Tuning a nanobody against a Halomonas M20 peptidase domain protein

The target is a peptidase M20 dimerisation domain-containing protein from Halomonas: MHAFLELHIEQGPILERQGASAGVVEGIQGVSWFEVTVSGSANHAGTTPRAMRRDALEGACALATALREAARDSEDRVRFTIGKFAVSPGSVNTIPDQVTFTIDLRHPEAATLKALEAEFNVLAQQTWAGCQATLTSLSRVEPVAFPATLTALLDDTAHELGITAPRLVSGAFHDAIHLANHCPTAMLFVPCRDGLSHHPDEHTELDDAVAGTQLLAASLASLTR

The starting binder is a nanobody of 123 residues: QVQLVETGGGLVQAGGSLRLSCVASGGTLNIYYQGWFRQAPGKERDFVAGIGKLKGTPYYQDSVKGRFTISRDNAKNTVYLQMNSLKPEDTAVYYCKAKAEDPRNPSGYEDVWGRGTLVTVSS

Structure prediction before any mutation:
């Protein structure tokens, strides 16, 4: 297998917002999922003085804030999401004894992910409002960087065809992840369109599809020479 | 293999100051995090302060905030803990920790501990 090229929809807003007909994908971002459990002690909300509390919600909120701040970057390339947050026992009049929440952390560079993961582990080892926390890795997918020679070929081909195709990183997983360790791999995106079979301006949608297909075909022809 | 050596421990009166140093050596490995932990007699090892690679943001246990300062000198591969306004309850063995790249598995981590340095704060 000489090389693998994949054409896919972006599944995101960047190309449409930029008014581009296609995109040259530089790579696929890596993903780390974590589960954080903050453990305290349940007690009556009305009778437990603050100094004696081990309030798991207070601890979890403080830890979640610290984790988000550690992940904040000036280049806006880190993706940090807390998508689940559960409080136990979940009673209005009871100090919580456990909070569990999840983290979805993404970035295109392995070194940045590794550094953030290490920092998260250390933050979790602190005491938070008198509570102990654990951080558990649920899933880890390494980022993929596509070869510069292939992405340069895609850039040159787009230029030759007069197609606007800015560079971007994929936020979703594709078949290219499976092949990237076995042969040179690259990808192209086309913008996402809503159910355009009912759209009065189908010409605009067709132009993007045509541009993406032309770019893929021309790029494949260049690789087979 | 990363190795960590702590120095700077000793006996000091309450209200005094000490500066601990942790020198990292023994490789070309990336260190993603460095920090200080302490263990008082009969107690578990407890987090004191830490500093991350990317932004160098310091982190402190609540009981030491405002009194302790962690800093890093990358040219010397050294992390410092400046301890001011010391109290008898700060008496402990202080351990340096690093989380570094695993030399056998670059996608993994290696936790490294120093041997510890004793800090005694007299009343």
């Amino acid at each position: 297998m000489h090389a693998f090229l994949e054409l896919h929809i972006e599944q995101g807003p960047i190309l449409e917002r930029q008014g581009a007909s296609a995109g040259v994908v530089e790579g696929i971002q890596g993903v780390s999922w974590f589960e954080v459990t903050v453990s305290g002690s349940a007690n009556h909300a009305g009778t437990t003085p603050r100094a004696m509390r081990r309030d798991a919600l207070e601890g979890a909120c403080a830890l979640a804030t610290a984790l988000r701040e550690a992940a904040r970057d000036s280049e806006d390339r880190v993706r940090f999401t807390i998508g689940k947050f559960a409080v136990s026992p979940g009673s209005v009049n009871t100090i919580p004894d456990q909070v569990t929440f999840t983290i979805d952390l993404r970035h295109p560079e392995a070194a940045t992910l590794k550094a953030l993961e290490a920092e998260f582990n250390v933050l979790a080892q602190q005491t938070w409002a008198g509570c102990q926390a654990t951080l558990t890795s649920l899933s880890r997918v390494e980022p993929v960087a596509f070869p510069a020679t292939l992405t340069a070929l895609l850039d040159d081909t787009a230029h030759e065809l007069g197609i606007t195709a800015p560079r971007l990183v994929s936020g979703a997983f594709h078949d290219a992840i499976h092949l990237a360790n076995h042969c040179p791999t690259a990808m192209l995106f086309v913008p996402c369109r809503d159910g355009l079979s009912h759209h009065p301006d189908e010409h605009t949608e067709l132009d993007d599809a045509v541009a993406g297909t032309q770019l893929l075909a021309a790029s494949l022809a260049s690789l087979t020479r | 293999q990363v190795q960590l050596v702590e120095t700077g421990g000793g006996l000091v009166q309450a209200g005094g100051s000490l500066r601990l140093s942790c020198v990292a050596s023994g490789g070309t490995l990336n260190i993603y995090y460095q920090g200080w932990f302490r263990q008082a007699p009969g107690k578990e090892r407890d987090f004191v302060a830490g500093i991350g690679k990317l932004k160098g943001t310091p982190y402190y246990q609540d009981s030491v905030k405002g009194r302790f300062t962690i800093s890093r000198d990358n040219a010397k591969n050294t992390v410092y803990l400046q301890m001011n306004s010391l109290k008898p309850e700060d008496t402990a063995v202080y351990y340096c920790k690093a989380k570094a790249e695993d030399p056998r598995n670059p996608s993994g981590y290696e936790d490294v501990w120093g041997r510890g340095t004793l800090v005694t704060v007299s009343s």

The site centers on a helical stretch of the target from A111 to Q125, where charged K114, E117 and E119 lie among nonpolar A115, L116, A118, V122 and L123. Around it are target residues E69, A70, R72, Q126, T127, R140 and E142. The nanobody meets this surface with its three binding loops, CDR1 to CDR3, and part of its framework. Numbering is sequential along each chain and follows no antibody scheme.

All structures and binding outcomes here are computer predictions, not measurements. Each design adds substitutions to the best design so far, called the template.

Is binding lower or higher after Y59D/P106K? Prediction: much lower. In the template, Y59 in CDR2 hydrogen-bonds to target E119 and rests against L123, while the backbone of P106 in CDR3 bonds to target K114. The variant cannot be placed reliably on the target. Trading a ring for an acid beside E119, and a rigid proline for a positive charge near K114, could each be responsible.

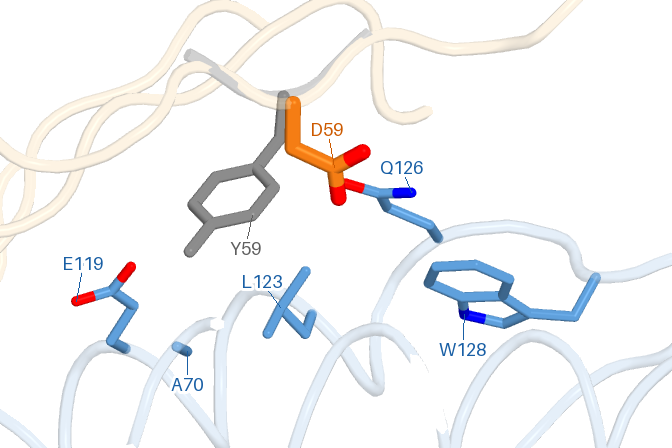
Y59D laid onto the template's pose near target E119 and L123, with the old side chain gray, the new one orange and target residues blue. These views use one predicted model apiece and draw its polar contacts as dashes; a bond that most other predictions lack is treated as absent in the text.

Is K55Y/A100T/Y109L a stronger binder than the template? Prediction: yes, stronger, and it becomes the template. In CDR3, L109 gives up the tyrosine's hydrogen bonds to target K114 and E117, but still lies against both and now reaches A118. In CDR2, Y55 loses the lysine's bonds to the target backbone and only grazes the surface. Binder T100 makes no lasting contact. A snugger nonpolar fit at 109 is a plausible explanation, though no substitution is tested alone.

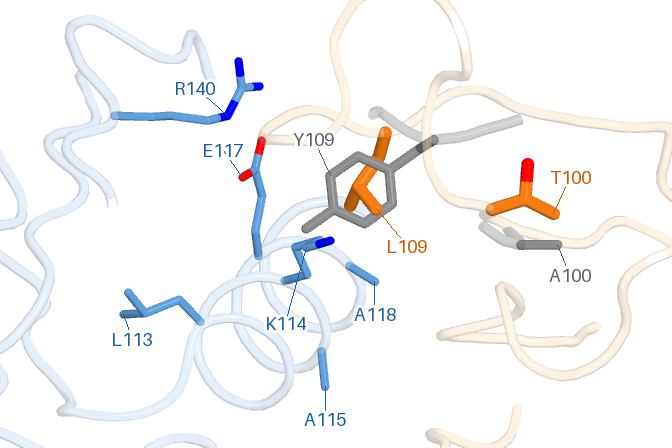
Y109L and A100T, with target K114, E117 and A118.

Is G52S/Y55T/P106T a weaker or stronger partner for the target? Prediction: weaker, it appears. In CDR2, S52 and T55 merely brush target E119, while binder T106 keeps the backbone bond to target K114. These contacts do not explain the decline, although losing proline may loosen CDR3.

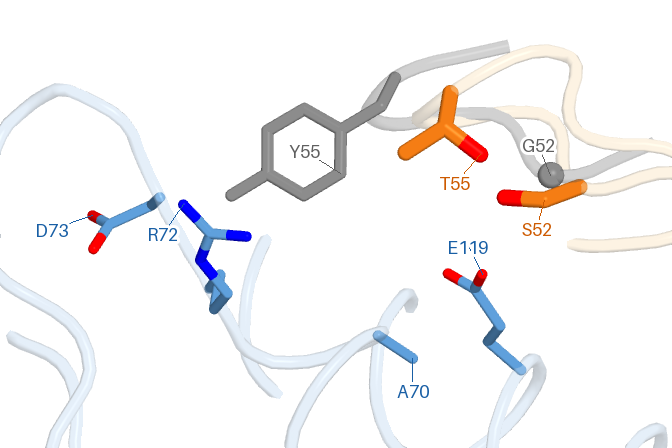
Y55T and G52S, with target A70, R72, D73 and E119.

Would swapping the template for Y55R/S107Y/G108D improve the binder? Prediction: no, a setback. Binder R55 bonds to the backbone of target R72, binder Y107 spreads across target R140 to E142, and binder D108 forms a salt bridge with R140. Position 107 does lose its backbone bond to R140, but the contacts mostly look attractive. Perhaps they fail to repay the cost of stripping water from charged groups or of replacing a flexible glycine.

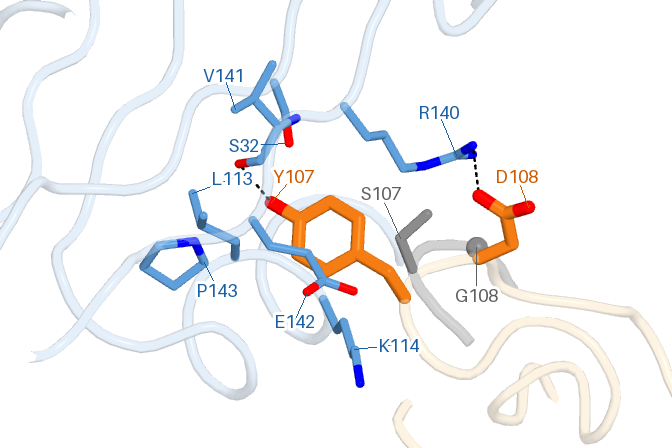
S107Y and G108D, with target R140, V141 and E142.

How does E101L/G108W rate as a change to binding? Prediction: very harmful, most likely. The template's E101 in CDR3 forms a salt bridge with target K114, which leucine cannot do, and tryptophan adds great bulk where G108 only skims target R140. No dependable bound arrangement emerges, so either cause remains possible.

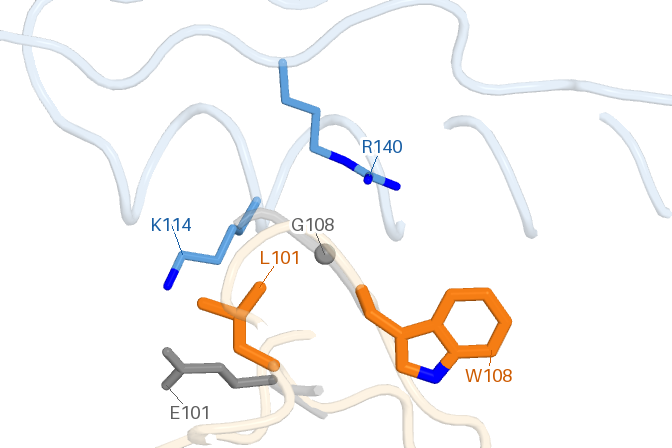
G108W and E101L laid onto the template's pose, with target K114 and R140.

Does G108R/L109A weaken binding? Prediction: yes, greatly. Alanine is probably too short to cover target K114, E117 and A118 as binder L109 does, and an arginine at 108 could repel target R140. Both ideas come from the template's structure, since the variant's position is uncertain.

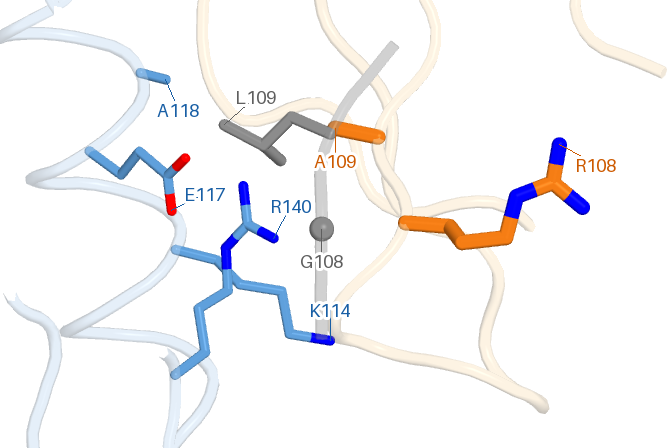
L109A and G108R overlaid on the template's pose, with target K114, E117, A118 and R140.

Is binding lower or higher after Y32F/K99Q/L109V? Prediction: far lower. All three original residues press on the target helix: Y32 in CDR1 on A111, K114 and A115, K99 in CDR3 on A118 and N121, and L109 on K114, E117 and A118. Removing a hydroxyl, a charge and one carbon sounds mild, yet the variant no longer docks convincingly. Small losses along one helix may add up.

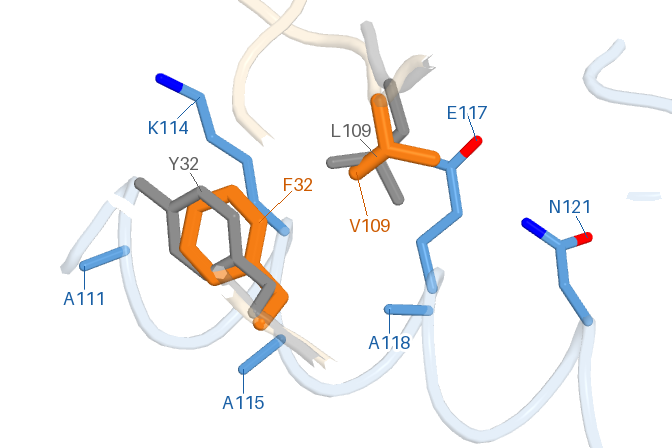
Y32F and L109V, with target A111, K114, A115, E117 and A118.

Is L54P/Y55F a stronger binder than the template? Prediction: no, much weaker. Binder L54 sits against target L116 in the template, whereas Y55 is hardly engaged. The variant yields no trustworthy complex. Proline may both remove that nonpolar contact and distort CDR2, though an effect of F55 cannot be excluded.

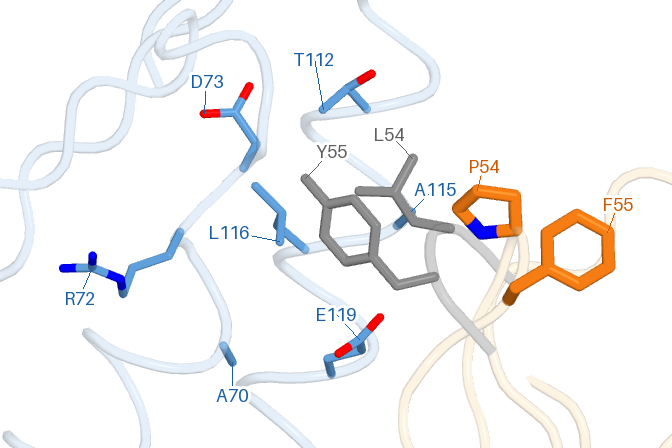
Y55F and L54P laid onto the template's pose, with target A70, R72, A115 and L116.

Is G52A/Y55K/E101D a weaker or stronger partner? Prediction: stronger, it appears, and all three substitutions carry forward. The methyl group of binder A52 settles against target E119, which glycine scarcely reached. The restored K55 hydrogen-bonds to the backbone of target E69, A70 and R72, whose carbonyl oxygens suit a positive amine. The shorter D101 retains the salt bridge to target K114. Elsewhere, binder F47 gains contact with target Q125, and the backbone of binder Y60 bonds to target Q126.

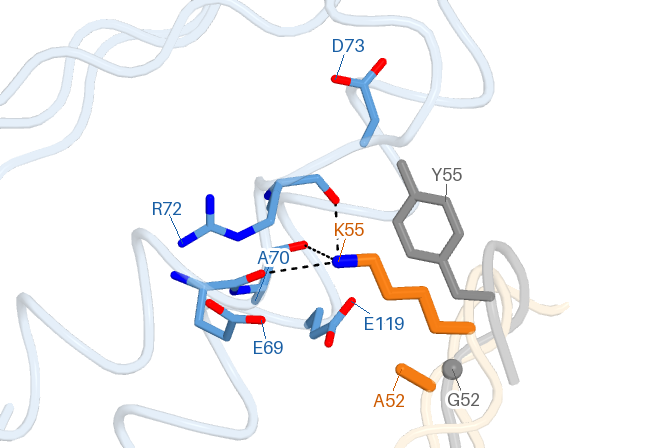
Y55K and G52A, with target E69, A70, R72 and E119.

Would moving to A52G/P58T/K99R improve the binder? Prediction: no, a large setback. Returning to glycine at 52 gives up the close fit against target E119. Binder R99 touches target A118 and N121 just as lysine does, and position 58 has no stable contact either way. The framework also loses contacts with target Q125, Q126 and T127, suggesting that the nanobody sits differently.

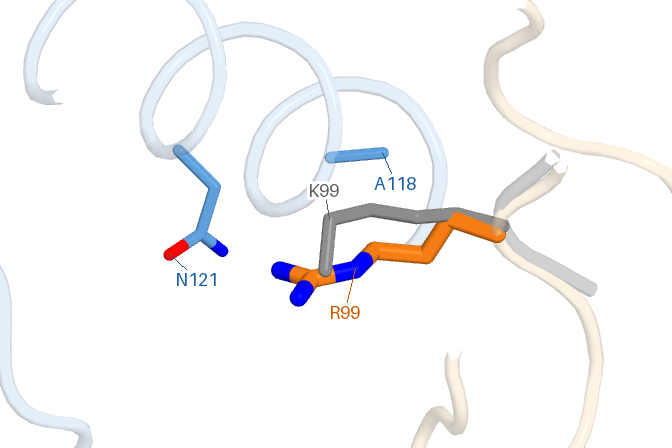
K99R, with target A118 and N121.

How does Y33A/Q34V rate as a change to binding? Prediction: beneficial, most likely, and this is the new template. In CDR1, A33 largely gives up the tyrosine's contact with target V122, while position 34 makes no steady contact before or after. Binder Y32 shifts from target A111 to A118, and binder K55 gains contact with target E119 while losing its bond to E69. Removing the ring may let its neighbors settle, or valine may support the fold, but the contacts do not decide it.

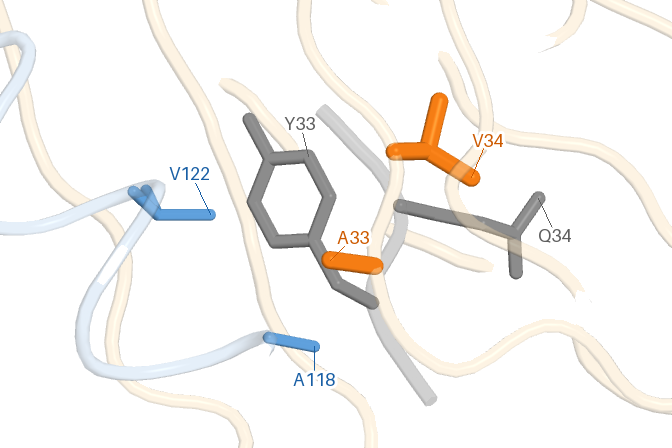
Y33A and Q34V, with target A118 and V122.

Does Y59L/D101E/L109Y weaken binding? Prediction: yes, by a wide margin. Binder L59 still touches target V122 and L123, but loses the tyrosine's hydrogen bond to E119 and its reach to Q126. Binder E101 keeps the salt bridge, and Y109 regains a bond to the target K114 backbone while leaving A118. The losses at E119 and A118 are plausible causes, though they cannot be separated here.

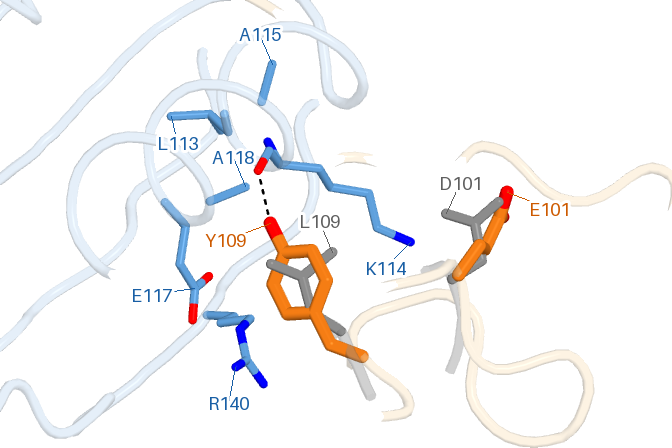
L109Y and D101E, with target K114, E117, A118 and R140.

Is binding lower or higher after K53D/K99L? Prediction: neither, essentially the same, so the template stays. Binder position 53 has no lasting target contact with either charge. L99 lies against target A118 and N121 as the lysine does, which suggests that lysine contributes mainly its hydrocarbon stem here.

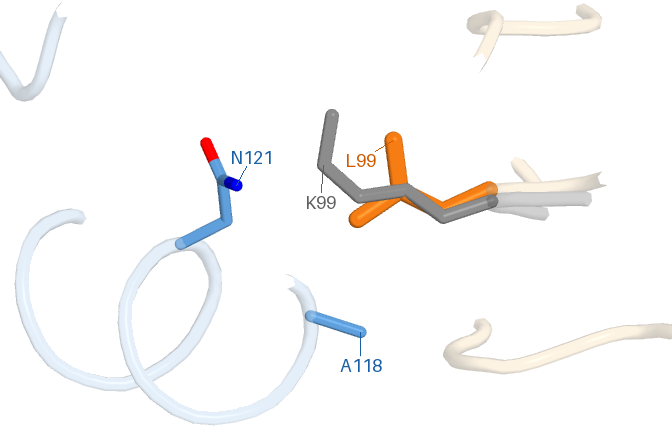
K99L, with target A118 and N121.

Is L54F/K99L/S107Y a stronger binder than the template? Prediction: no, about equivalent, and it is not kept. Binder F54 adds target T112 to its contacts with A115 and L116, L99 again stands in for lysine, and Y107 hydrogen-bonds to target R140 and E142. Binder K55 loses its bond to target A70. The larger rings appear to fit without a net benefit.

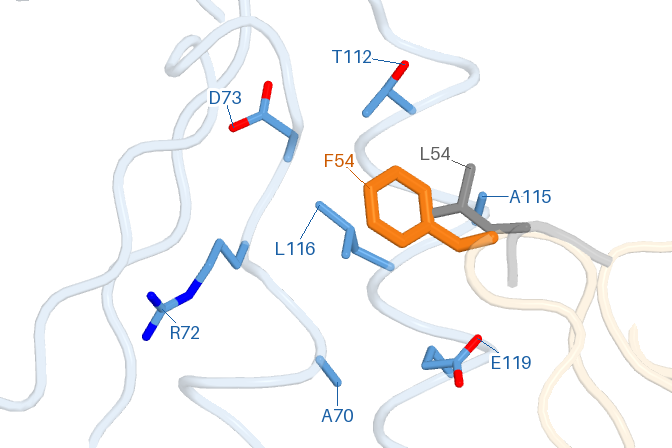
L54F, with target T112, A115 and L116.

Is Y32R/G50R/P106S a weaker or stronger partner? Prediction: far weaker, it appears. In the template, Y32 covers target K114, A115 and A118, G50 in CDR2 skims target V122, and P106 meets target K114 and E142. The variant finds no reliable placement. Arginines probably suit neither the positive K114 nor the nonpolar surface, and serine may relax CDR3.

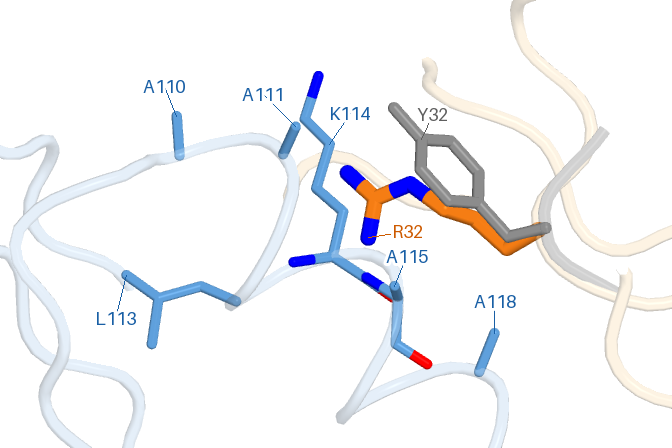
Y32R overlaid on the template's pose, with target K114, A115 and A118.

The best design overall carries Y33A/Q34V/G52A/A100T/E101D/Y109L. It is predicted to bind far better than the start, with moderate confidence in the modelled interface.

Its sequence is: QVQLVETGGGLVQAGGSLRLSCVASGGTLNIYAVGWFRQAPGKERDFVAGIAKLKGTPYYQDSVKGRFTISRDNAKNTVYLQMNSLKPEDTAVYYCKAKTDDPRNPSGLEDVWGRGTLVTVSS

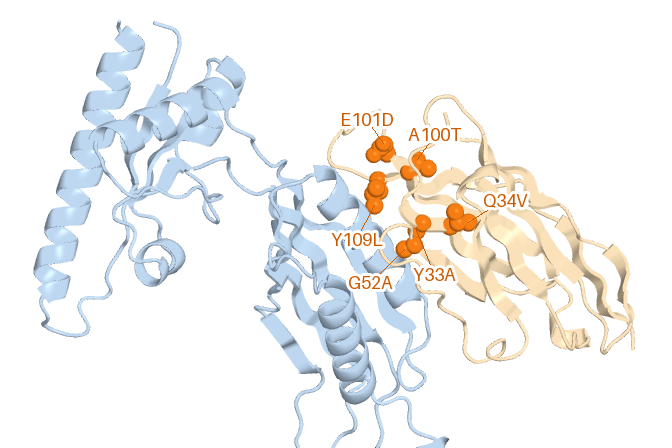
The final complex, with the target pale blue, the binder pale orange and side chains that differ from the start as orange spheres.

What does this target want? Because substitutions always come in groups, the preferences at single positions are inferred. The predictions favor close nonpolar cover of the target helix from binder Y32, A52, L54 and L109, with framework F37 and F47 near target Q125. They also favor well-placed polar anchors: an acid at binder 101 for target K114, tyrosine at 59 for target E119, and lysine at 55 for the target backbone around A70 and R72. Binder position 99 accepts lysine or leucine, and alanine at 33 does well alongside valine at 34.

The predictions argue against replacing binder P106 or G108, shrinking L109, putting proline at 54, or bringing like charges up to target K114, E119 or R140. Overall, they favor side chains sized to fit the helix, with polar groups where a partner awaits them.